Tuning an antibody against a bacterial PepSY domain-containing protein

How does an antibody grip a surface made largely of polar chemistry? This site on a bacterial PepSY domain-containing protein offered arginines, acidic side chains, amides and glycine-bearing loops, with only scattered hydrocarbon. Polar groups like these are comfortable in water, so a binder that covers them has to offer something in return.

The target sequence: MPLARTSALAFALAVSAGPALAQMACLSPAERRSAIADGQAIPLSQAQRALRAEHRGEVINARLCRAGNQLVYLLTVVARHGKVVRVRIDATNGQIVQVR

The starting antibody Fv, heavy (VH) and light (VL): VH: DVQLQESGPGLVKPSQSLSLTCSVTGYSIPKFELRNWIRQFPGNKLEWMGYIVGDGETYYNPSLKNRVSITRDTSKNQFFLKLNSVTAEDTARYYCTRVYRGVMYWGQGTLVTVSA VL: DIVMTQSQKFMSTSVGDRVSITCKASQNILRSLAWYQQKPGQSPKLLIYSASNRFTGVPDRFTGSGSGTDFTLTINNMKSEDLADYFCQQGEATPFTFGAGTKLELK

In silico complex, binder last:
Amino acid sequence: MPLARTSALAFALAVSAGPALAQMACLSPAERRSAIADGQAIPLSQAQRALRAEHRGEVINARLCRAGNQLVYLLTVVARHGKVVRVRIDATNGQIVQVR
Amino acid sequence: DVQLQESGPGLVKPSQSLSLTCSVTGYSIPKFELRNWIRQFPGNKLEWMGYIVGDGETYYNPSLKNRVSITRDTSKNQFFLKLNSVTAEDTARYYCTRVYRGVMYWGQGTLVTVSA
Amino acid sequence: DIVMTQSQKFMSTSVGDRVSITCKASQNILRSLAWYQQKPGQSPKLLIYSASNRFTGVPDRFTGSGSGTDFTLTINNMKSEDLADYFCQQGEATPFTFGAGTKLELK
């Protein structure tokens, strides 16, 4: 019975405008492996292929998270001159959907 | 190929509960697949009611004011909608859907009429 | 809630025309936009997901474009079988929401 997770999901969405947005519905490493095995997401190495081809910097953090009805990779990238950018990638096809 | 089929009573009296079943056939269900209930009112307006994830987590449209619950029975490959305290405004065609890799797949829908 | 606005409720068109149906989101939904076609007595049929990706079997005369808040479904060389209601739907944030629809009609 997922009652605690229902409360946790409501908790994450209840703070949708606040700092907790970065933590909403992100998968554990075990859950990420399961999502890839089940075909819900492509592996991270494949998902970041377009970003790597652009030579935009070093990926220092990567998470697989649910954004609405999609799974996405959230990457933290340190550019060549030290600027930190956040990249959101569609986890089903590797499309870069947002760079901040 | 995965198929979804809604079933349940077509007529429900006001103040009672509406209960529907979505039967899923085809393949094993991915753990992180969203299964939704969506309804379409007379006049074509569509409303998302909520979803259940394969591992049992749920989220509901706040507009339904806690009248809705979605549950599942993994041994029967089914998920369920219960809507409490119905009124004539709940008359609609009810669809079950699933989201696989960002794509939403729809059942055929079942009409539920709320009338005395 | 994210409001999805389809400003044209009805559009008159002719076979062979290029038709553009618009959808505007009340806040940035990135590319989390789907287009559905619905004919009387049928469930919605997915045409476009992720703003521009055609679903399997959808003719290439259907194209989706846009990102952020402004989205367009374009039908090139409109055919009589394309007469239907068209809905947009955002999938970026719950509650997931739909546009009110645009009905294509013959002139």

All structures and binding effects described here were computed, and none was measured. Residues are numbered sequentially along each chain, without an antibody numbering scheme. Each mutant was built on the current lead, the best design up to that point, and compared with it.

1. As a result of heavy Phe32Met, predicted affinity increased, and this mutant became the current lead. Like the phenylalanine, the CDR-H1 methionine packed against target Leu27, Glu31 and Ala35, with a backbone hydrogen bond to Arg66. A flexible side chain may have fitted this partly hydrophobic patch better than a rigid ring, though the unchanged partners leave that unsettled.

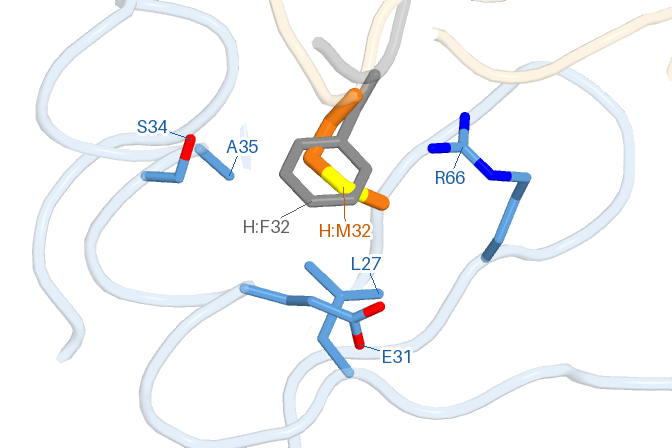
Heavy Phe32Met beside target Leu27, Glu31, Ala35 and Arg66, with the old side chain gray, the new one orange and target residues blue. Throughout, dashed lines are the polar contacts of just the one model drawn; only those that persist from model to model count as bonds in the text.

2. Put simply, heavy Leu34His made the modelled binder stick far less tightly. The CDR-H1 leucine had rested on both target Arg66 and Asn69, whereas histidine kept only Asn69. Although heavy Val53 and Arg101 picked up contacts, light Leu30 lost target Arg88 and light Glu92 lost its backbone hydrogen bond to target Gly68. The polar ring seemed to unsettle both chains.

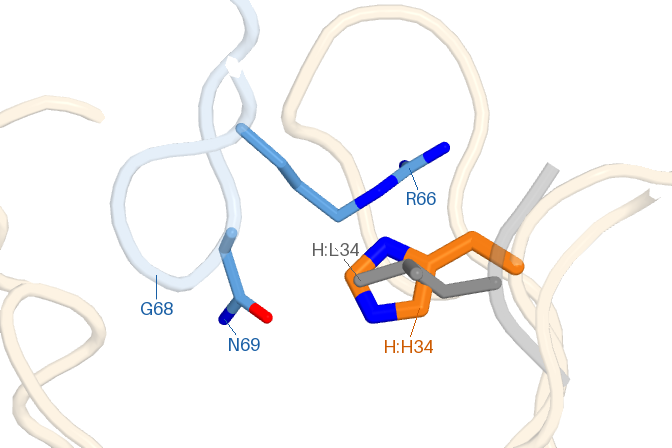
Heavy Leu34His near target Arg66, Gly68 and Asn69, with the old binder laid onto the new pose.

3. Heavy Tyr51Leu with light Leu30Ile left the predicted hold looser than the current lead's. The tyrosine in CDR-H2 had only grazed target Arg66 and Gly68, and its replacement made no steady contact. In CDR-L1, isoleucine kept target Val97 and Gln98 but lost Arg88, perhaps because it branches closer to the backbone. Either mutation could have been responsible.

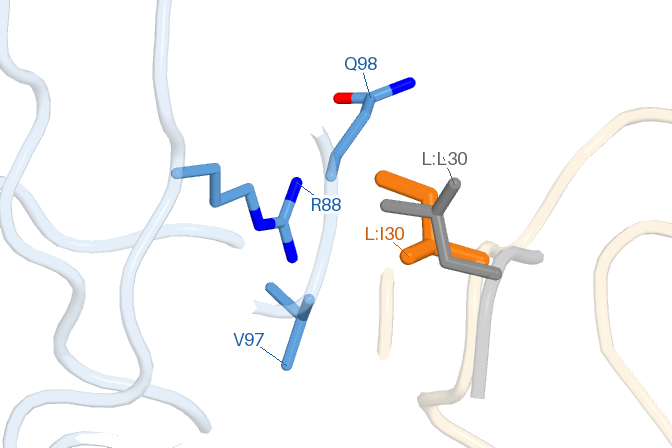
Light Leu30Ile beside target Arg88, Val97 and Gln98.

4. The binder bearing heavy Arg101Asp and light Ser50Asp was predicted to stick far worse than the current lead. The CDR-H3 arginine had hydrogen-bonded to the backbone of target Gly39 and Thr92 and packed against Gln40 and Thr92, while the CDR-L2 serine merely brushed target Gln70. Aspartate is short and cannot donate such bonds, making the arginine's loss the likelier cause. However, the mutant could not be placed reliably on the target, so its contacts were unknown.

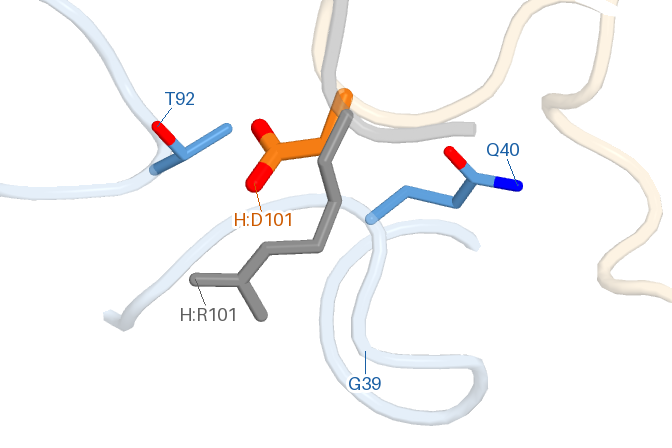
Heavy Arg101Asp near target Gly39, Gln40 and Thr92, with the mutant laid onto the earlier design's pose.

5. At a glance, heavy Leu34Ala with light Gly91Ser seemed to hurt predicted binding. Alanine lost target Asn69 and scarcely reached Arg66. The CDR-L3 serine kept glycine's backbone hydrogen bond to Asn69 and added packing there, but neighbouring light Glu92 lost its bond to target Gly68. Shrinking the leucine plausibly left a gap, though the two effects could not be separated.

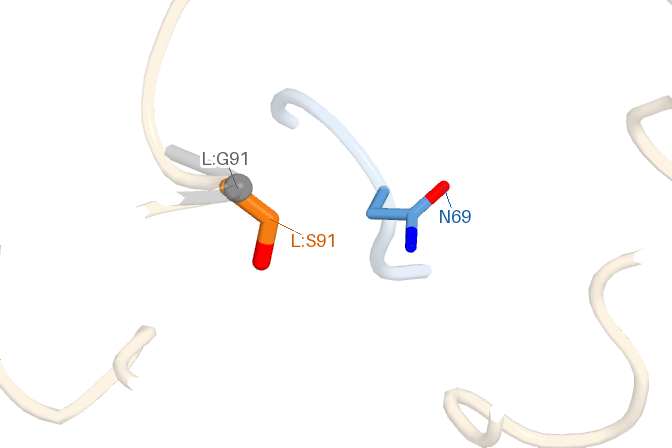
Light Gly91Ser beside target Asn69.

6. With heavy Tyr100Phe and heavy Gly102Asn, computed affinity rose, and the pair was carried forward in the current lead. In CDR-H3, phenylalanine kept the tyrosine's packing on target Gln40 and added Gly39. Where glycine had just skimmed target Asn69, asparagine hydrogen-bonded to target Asp90 and Thr92. An amide is a natural partner for a carboxylate and a hydroxyl, but the gain could have come from either mutation or both.

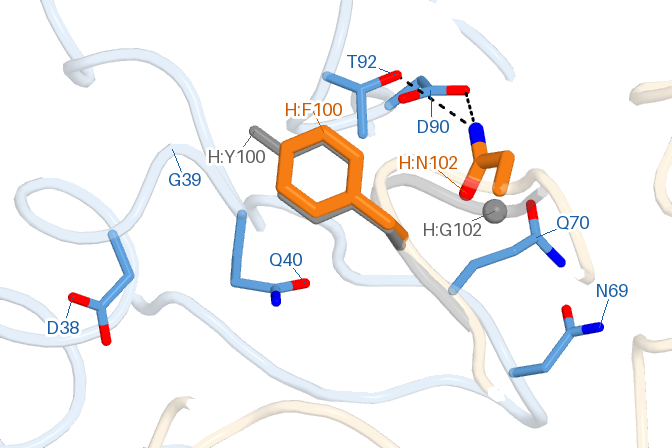
Heavy Tyr100Phe and Gly102Asn among target Gly39, Gln40, Asn69, Asp90 and Thr92, with the old binder laid onto the new pose.

7. In short, heavy Leu34Asn made the binder stick less tightly in the prediction. Asparagine traded the leucine's packing on target Arg66 and Asn69 for a hydrogen bond to Arg66, and heavy Val53 moved into contact with that arginine. Since the two side chains are similar in size, the result suggested that nonpolar packing was worth more here than a polar bond.

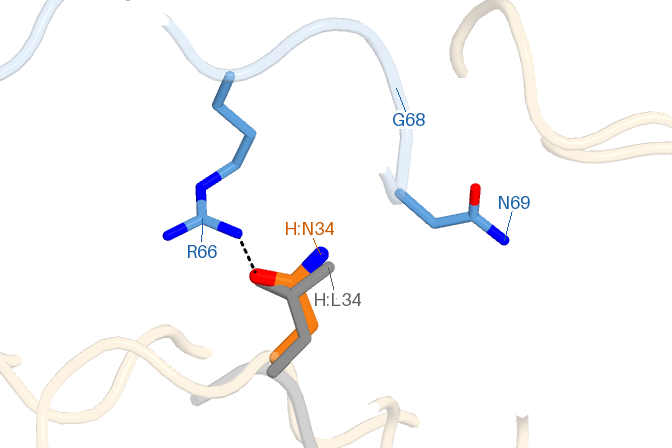
Heavy Leu34Asn beside target Arg66, Gly68 and Asn69.

8. Heavy Leu34Val with light Arg31Lys loosened the modelled grip relative to the current lead. Valine still packed against target Arg66 but no longer against Asn69. In CDR-L1, arginine and lysine alike made only glancing contact with target Gln95. Valine was therefore the stronger suspect, and it fitted a pattern: every replacement for heavy Leu34 had failed to pack on both partners at once.

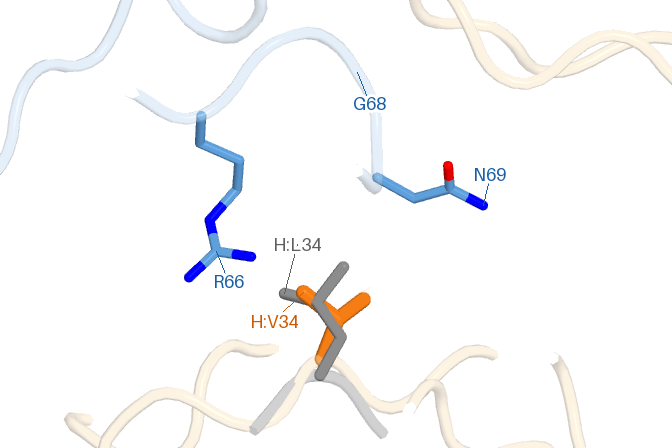
Heavy Leu34Val beside target Arg66, Gly68 and Asn69.

9. The mutant carrying heavy Met32Arg and heavy Arg101Lys was expected to bind far worse than the current lead. Arg32 formed a salt bridge with target Glu31 but gave up the methionine's packing on Leu27 and Ala35. Lys101 lay against target Gly39 and Gln40 without the arginine's backbone hydrogen bonds or its Thr92 contact. Heavy Val99 gained target Asn69, and heavy Asn102 bonded to target Gln70 as light Ser32 let go of it. Neither a new ion pair nor a conserved charge apparently made up for the combined losses.

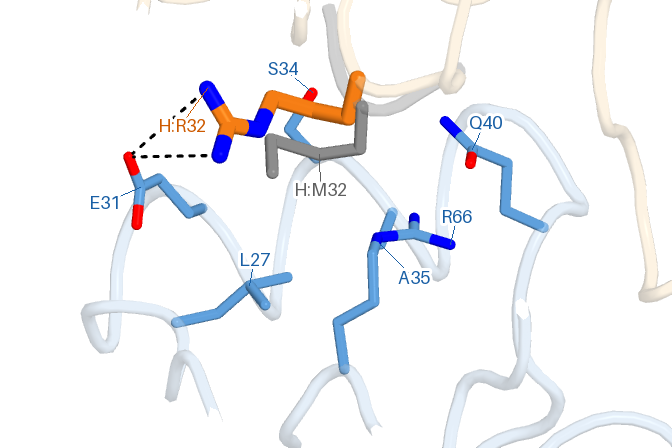
Heavy Met32Arg beside target Leu27, Glu31, Ala35 and Arg66.

10. On a quick read, heavy Tyr60Glu with light Leu30Phe looked neutral for predicted binding, so the current lead stayed. Neither residue at heavy position 60, in CDR-H2, touched the target steadily. The phenylalanine covered target Arg88, Val97 and Gln98 just as leucine had, and heavy Val99 gained target Asn69. Unlike the earlier isoleucine, the ring preserved all three partners.

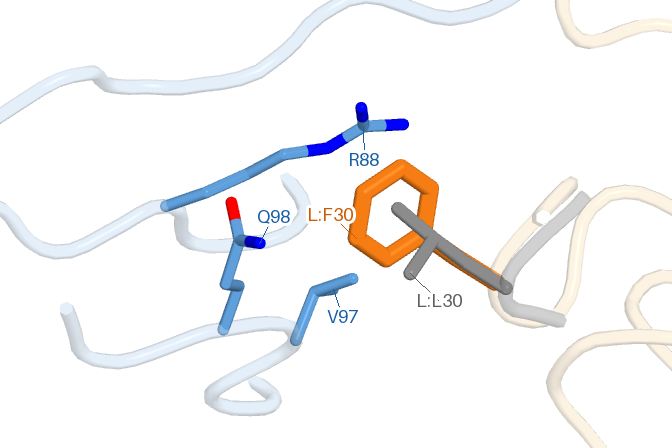
Light Leu30Phe beside target Arg88, Val97 and Gln98.

11. After heavy Val53Leu and heavy Asp55Asn, predicted affinity held about steady, and neither was kept. Leucine, like valine, only grazed target Arg66. Asparagine removed a negative charge close to target Glu31 but made little contact itself. Both CDR-H2 positions appeared too peripheral for these changes to matter much.

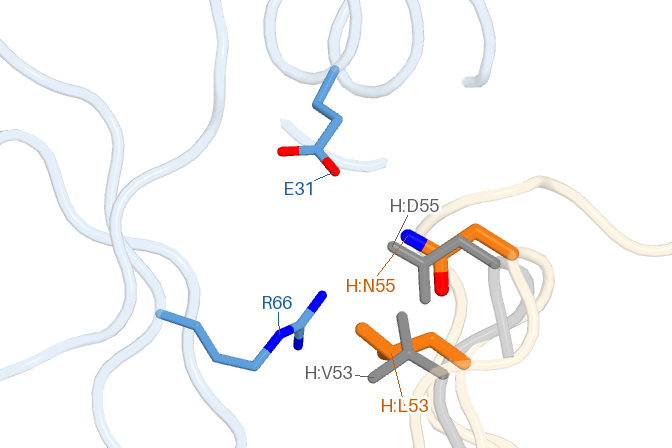
Heavy Val53Leu and Asp55Asn near target Arg66 and Glu31.

12. Put simply, heavy Glu33Gln with light Phe96Leu made the modelled binder stick more tightly, and both joined the current lead. The CDR-H1 glutamate had hardly touched target Gln40, whereas glutamine packed against it, perhaps because a neutral amide is easier to bury. In CDR-L3, leucine kept the phenylalanine's contacts with target Gly68 and Asn69, and heavy Val99 also settled against Asn69. That contact had appeared in unimproved mutants too, and neither mutation was tested alone.

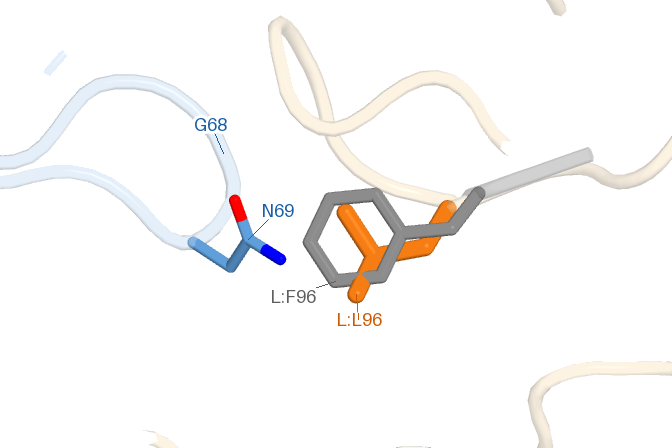
Light Phe96Leu beside target Gly68 and Asn69.

13. Heavy Lys31Asn with light Gly91Asn left the predicted hold much as it was, and the current lead stood. The CDR-H1 lysine's faint contact with target Ser34 disappeared. Light Asn91 retained the backbone hydrogen bonds to target Asn69 and Gln70 and added packing on both. With no net gain from that packing, the backbone seemed to do the useful work here.

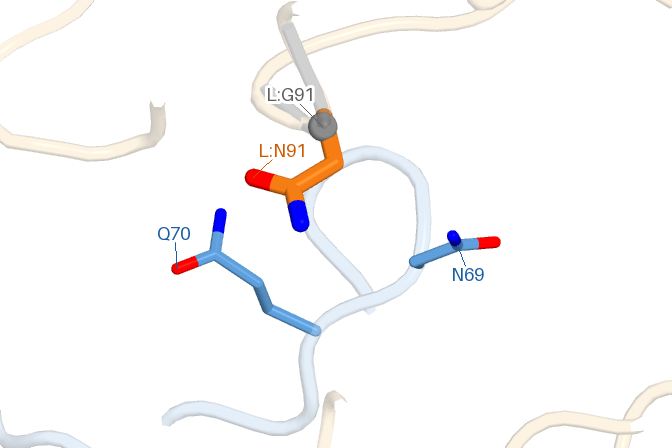
Light Gly91Asn beside target Asn69 and Gln70.

14. The binder bearing light Ala93Asp was predicted to stick about as well as the current lead and was not adopted. The CDR-L3 alanine had brushed target Ala22 and Gly68, and aspartate brushed only Gly68. The new charge probably stayed in water at the rim.

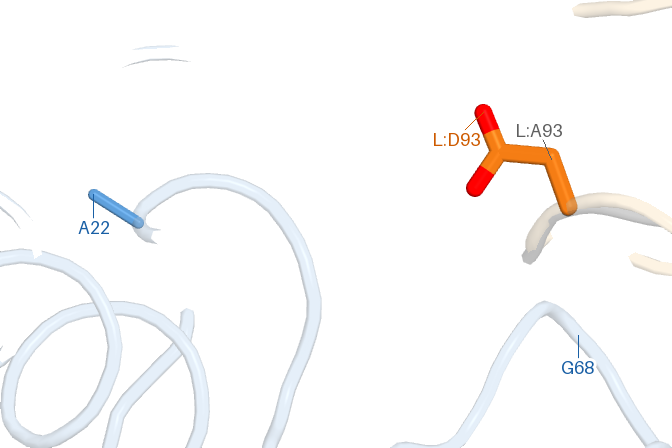
Light Ala93Asp near target Ala22 and Gly68.

15. In brief, heavy Tyr60Arg with light Ser32Gly seemed neutral for computed binding and was not kept. Heavy position 60 again stayed clear of the target. Glycine lost the CDR-L1 serine's hydrogen bond to target Gln70, while heavy Met32 gained a backbone bond to target Gln40. Either the serine's bond was worth little or the new one offset it.

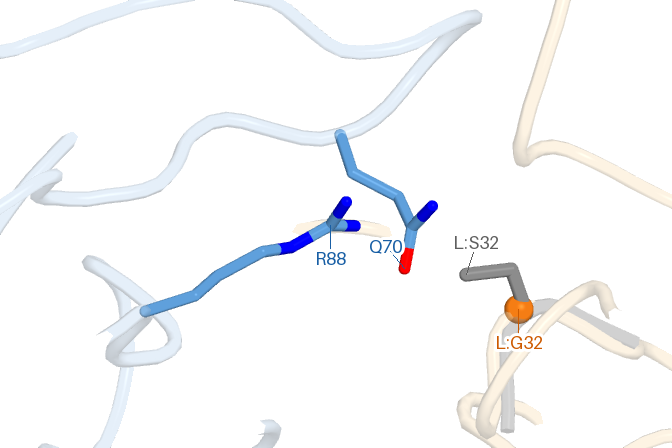
Light Ser32Gly near target Gln70 and Arg88.

The best design overall was mutant 12, which combined heavy Phe32Met, Glu33Gln, Tyr100Phe and Gly102Asn with light Phe96Leu. It was predicted to bind far better than the starting antibody, with a confidently modelled interface.

Its sequence: VH: DVQLQESGPGLVKPSQSLSLTCSVTGYSIPKMQLRNWIRQFPGNKLEWMGYIVGDGETYYNPSLKNRVSITRDTSKNQFFLKLNSVTAEDTARYYCTRVFRNVMYWGQGTLVTVSA VL: DIVMTQSQKFMSTSVGDRVSITCKASQNILRSLAWYQQKPGQSPKLLIYSASNRFTGVPDRFTGSGSGTDFTLTINNMKSEDLADYFCQQGEATPLTFGAGTKLELK

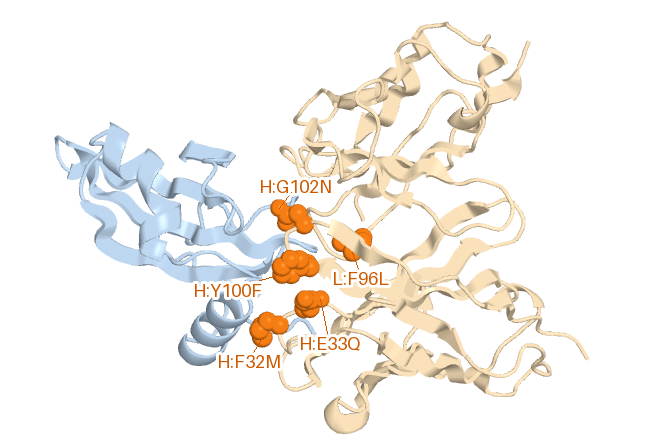
The final complex, with the target pale blue, the binder pale orange and side chains that differ from the start shown as orange spheres.

So what did this target want? The predictions favored well-fitted nonpolar side chains, even against polar neighbours: heavy Met32 over target Leu27, Glu31 and Ala35, and heavy Leu34 across target Arg66 and Asn69. On the light chain, they accepted leucine or phenylalanine at position 30, reaching target Arg88, Val97 and Gln98.

The favored CDR-H3 had Phe100 against target Gly39 and Gln40, Arg101 bonding to the backbone of Gly39 and Thr92, and Asn102 bonding to Asp90. Neutral heavy Gln33, also on target Gln40, came as a pair with light Leu96 on target Gly68 and Asn69. The backbone of light Gly91 and Glu92 clasped that same target loop, and Glu92 formed a salt bridge with target Arg88.

The predictions argued most clearly against smaller or polar residues at heavy position 34. They also disfavored replacing heavy Arg101, putting arginine at heavy 32 or putting isoleucine at light 30, although those changes were seen only in pairs. Charge changes at the rim, at heavy 31, 55 and 60 or light 93, brought no predicted benefit.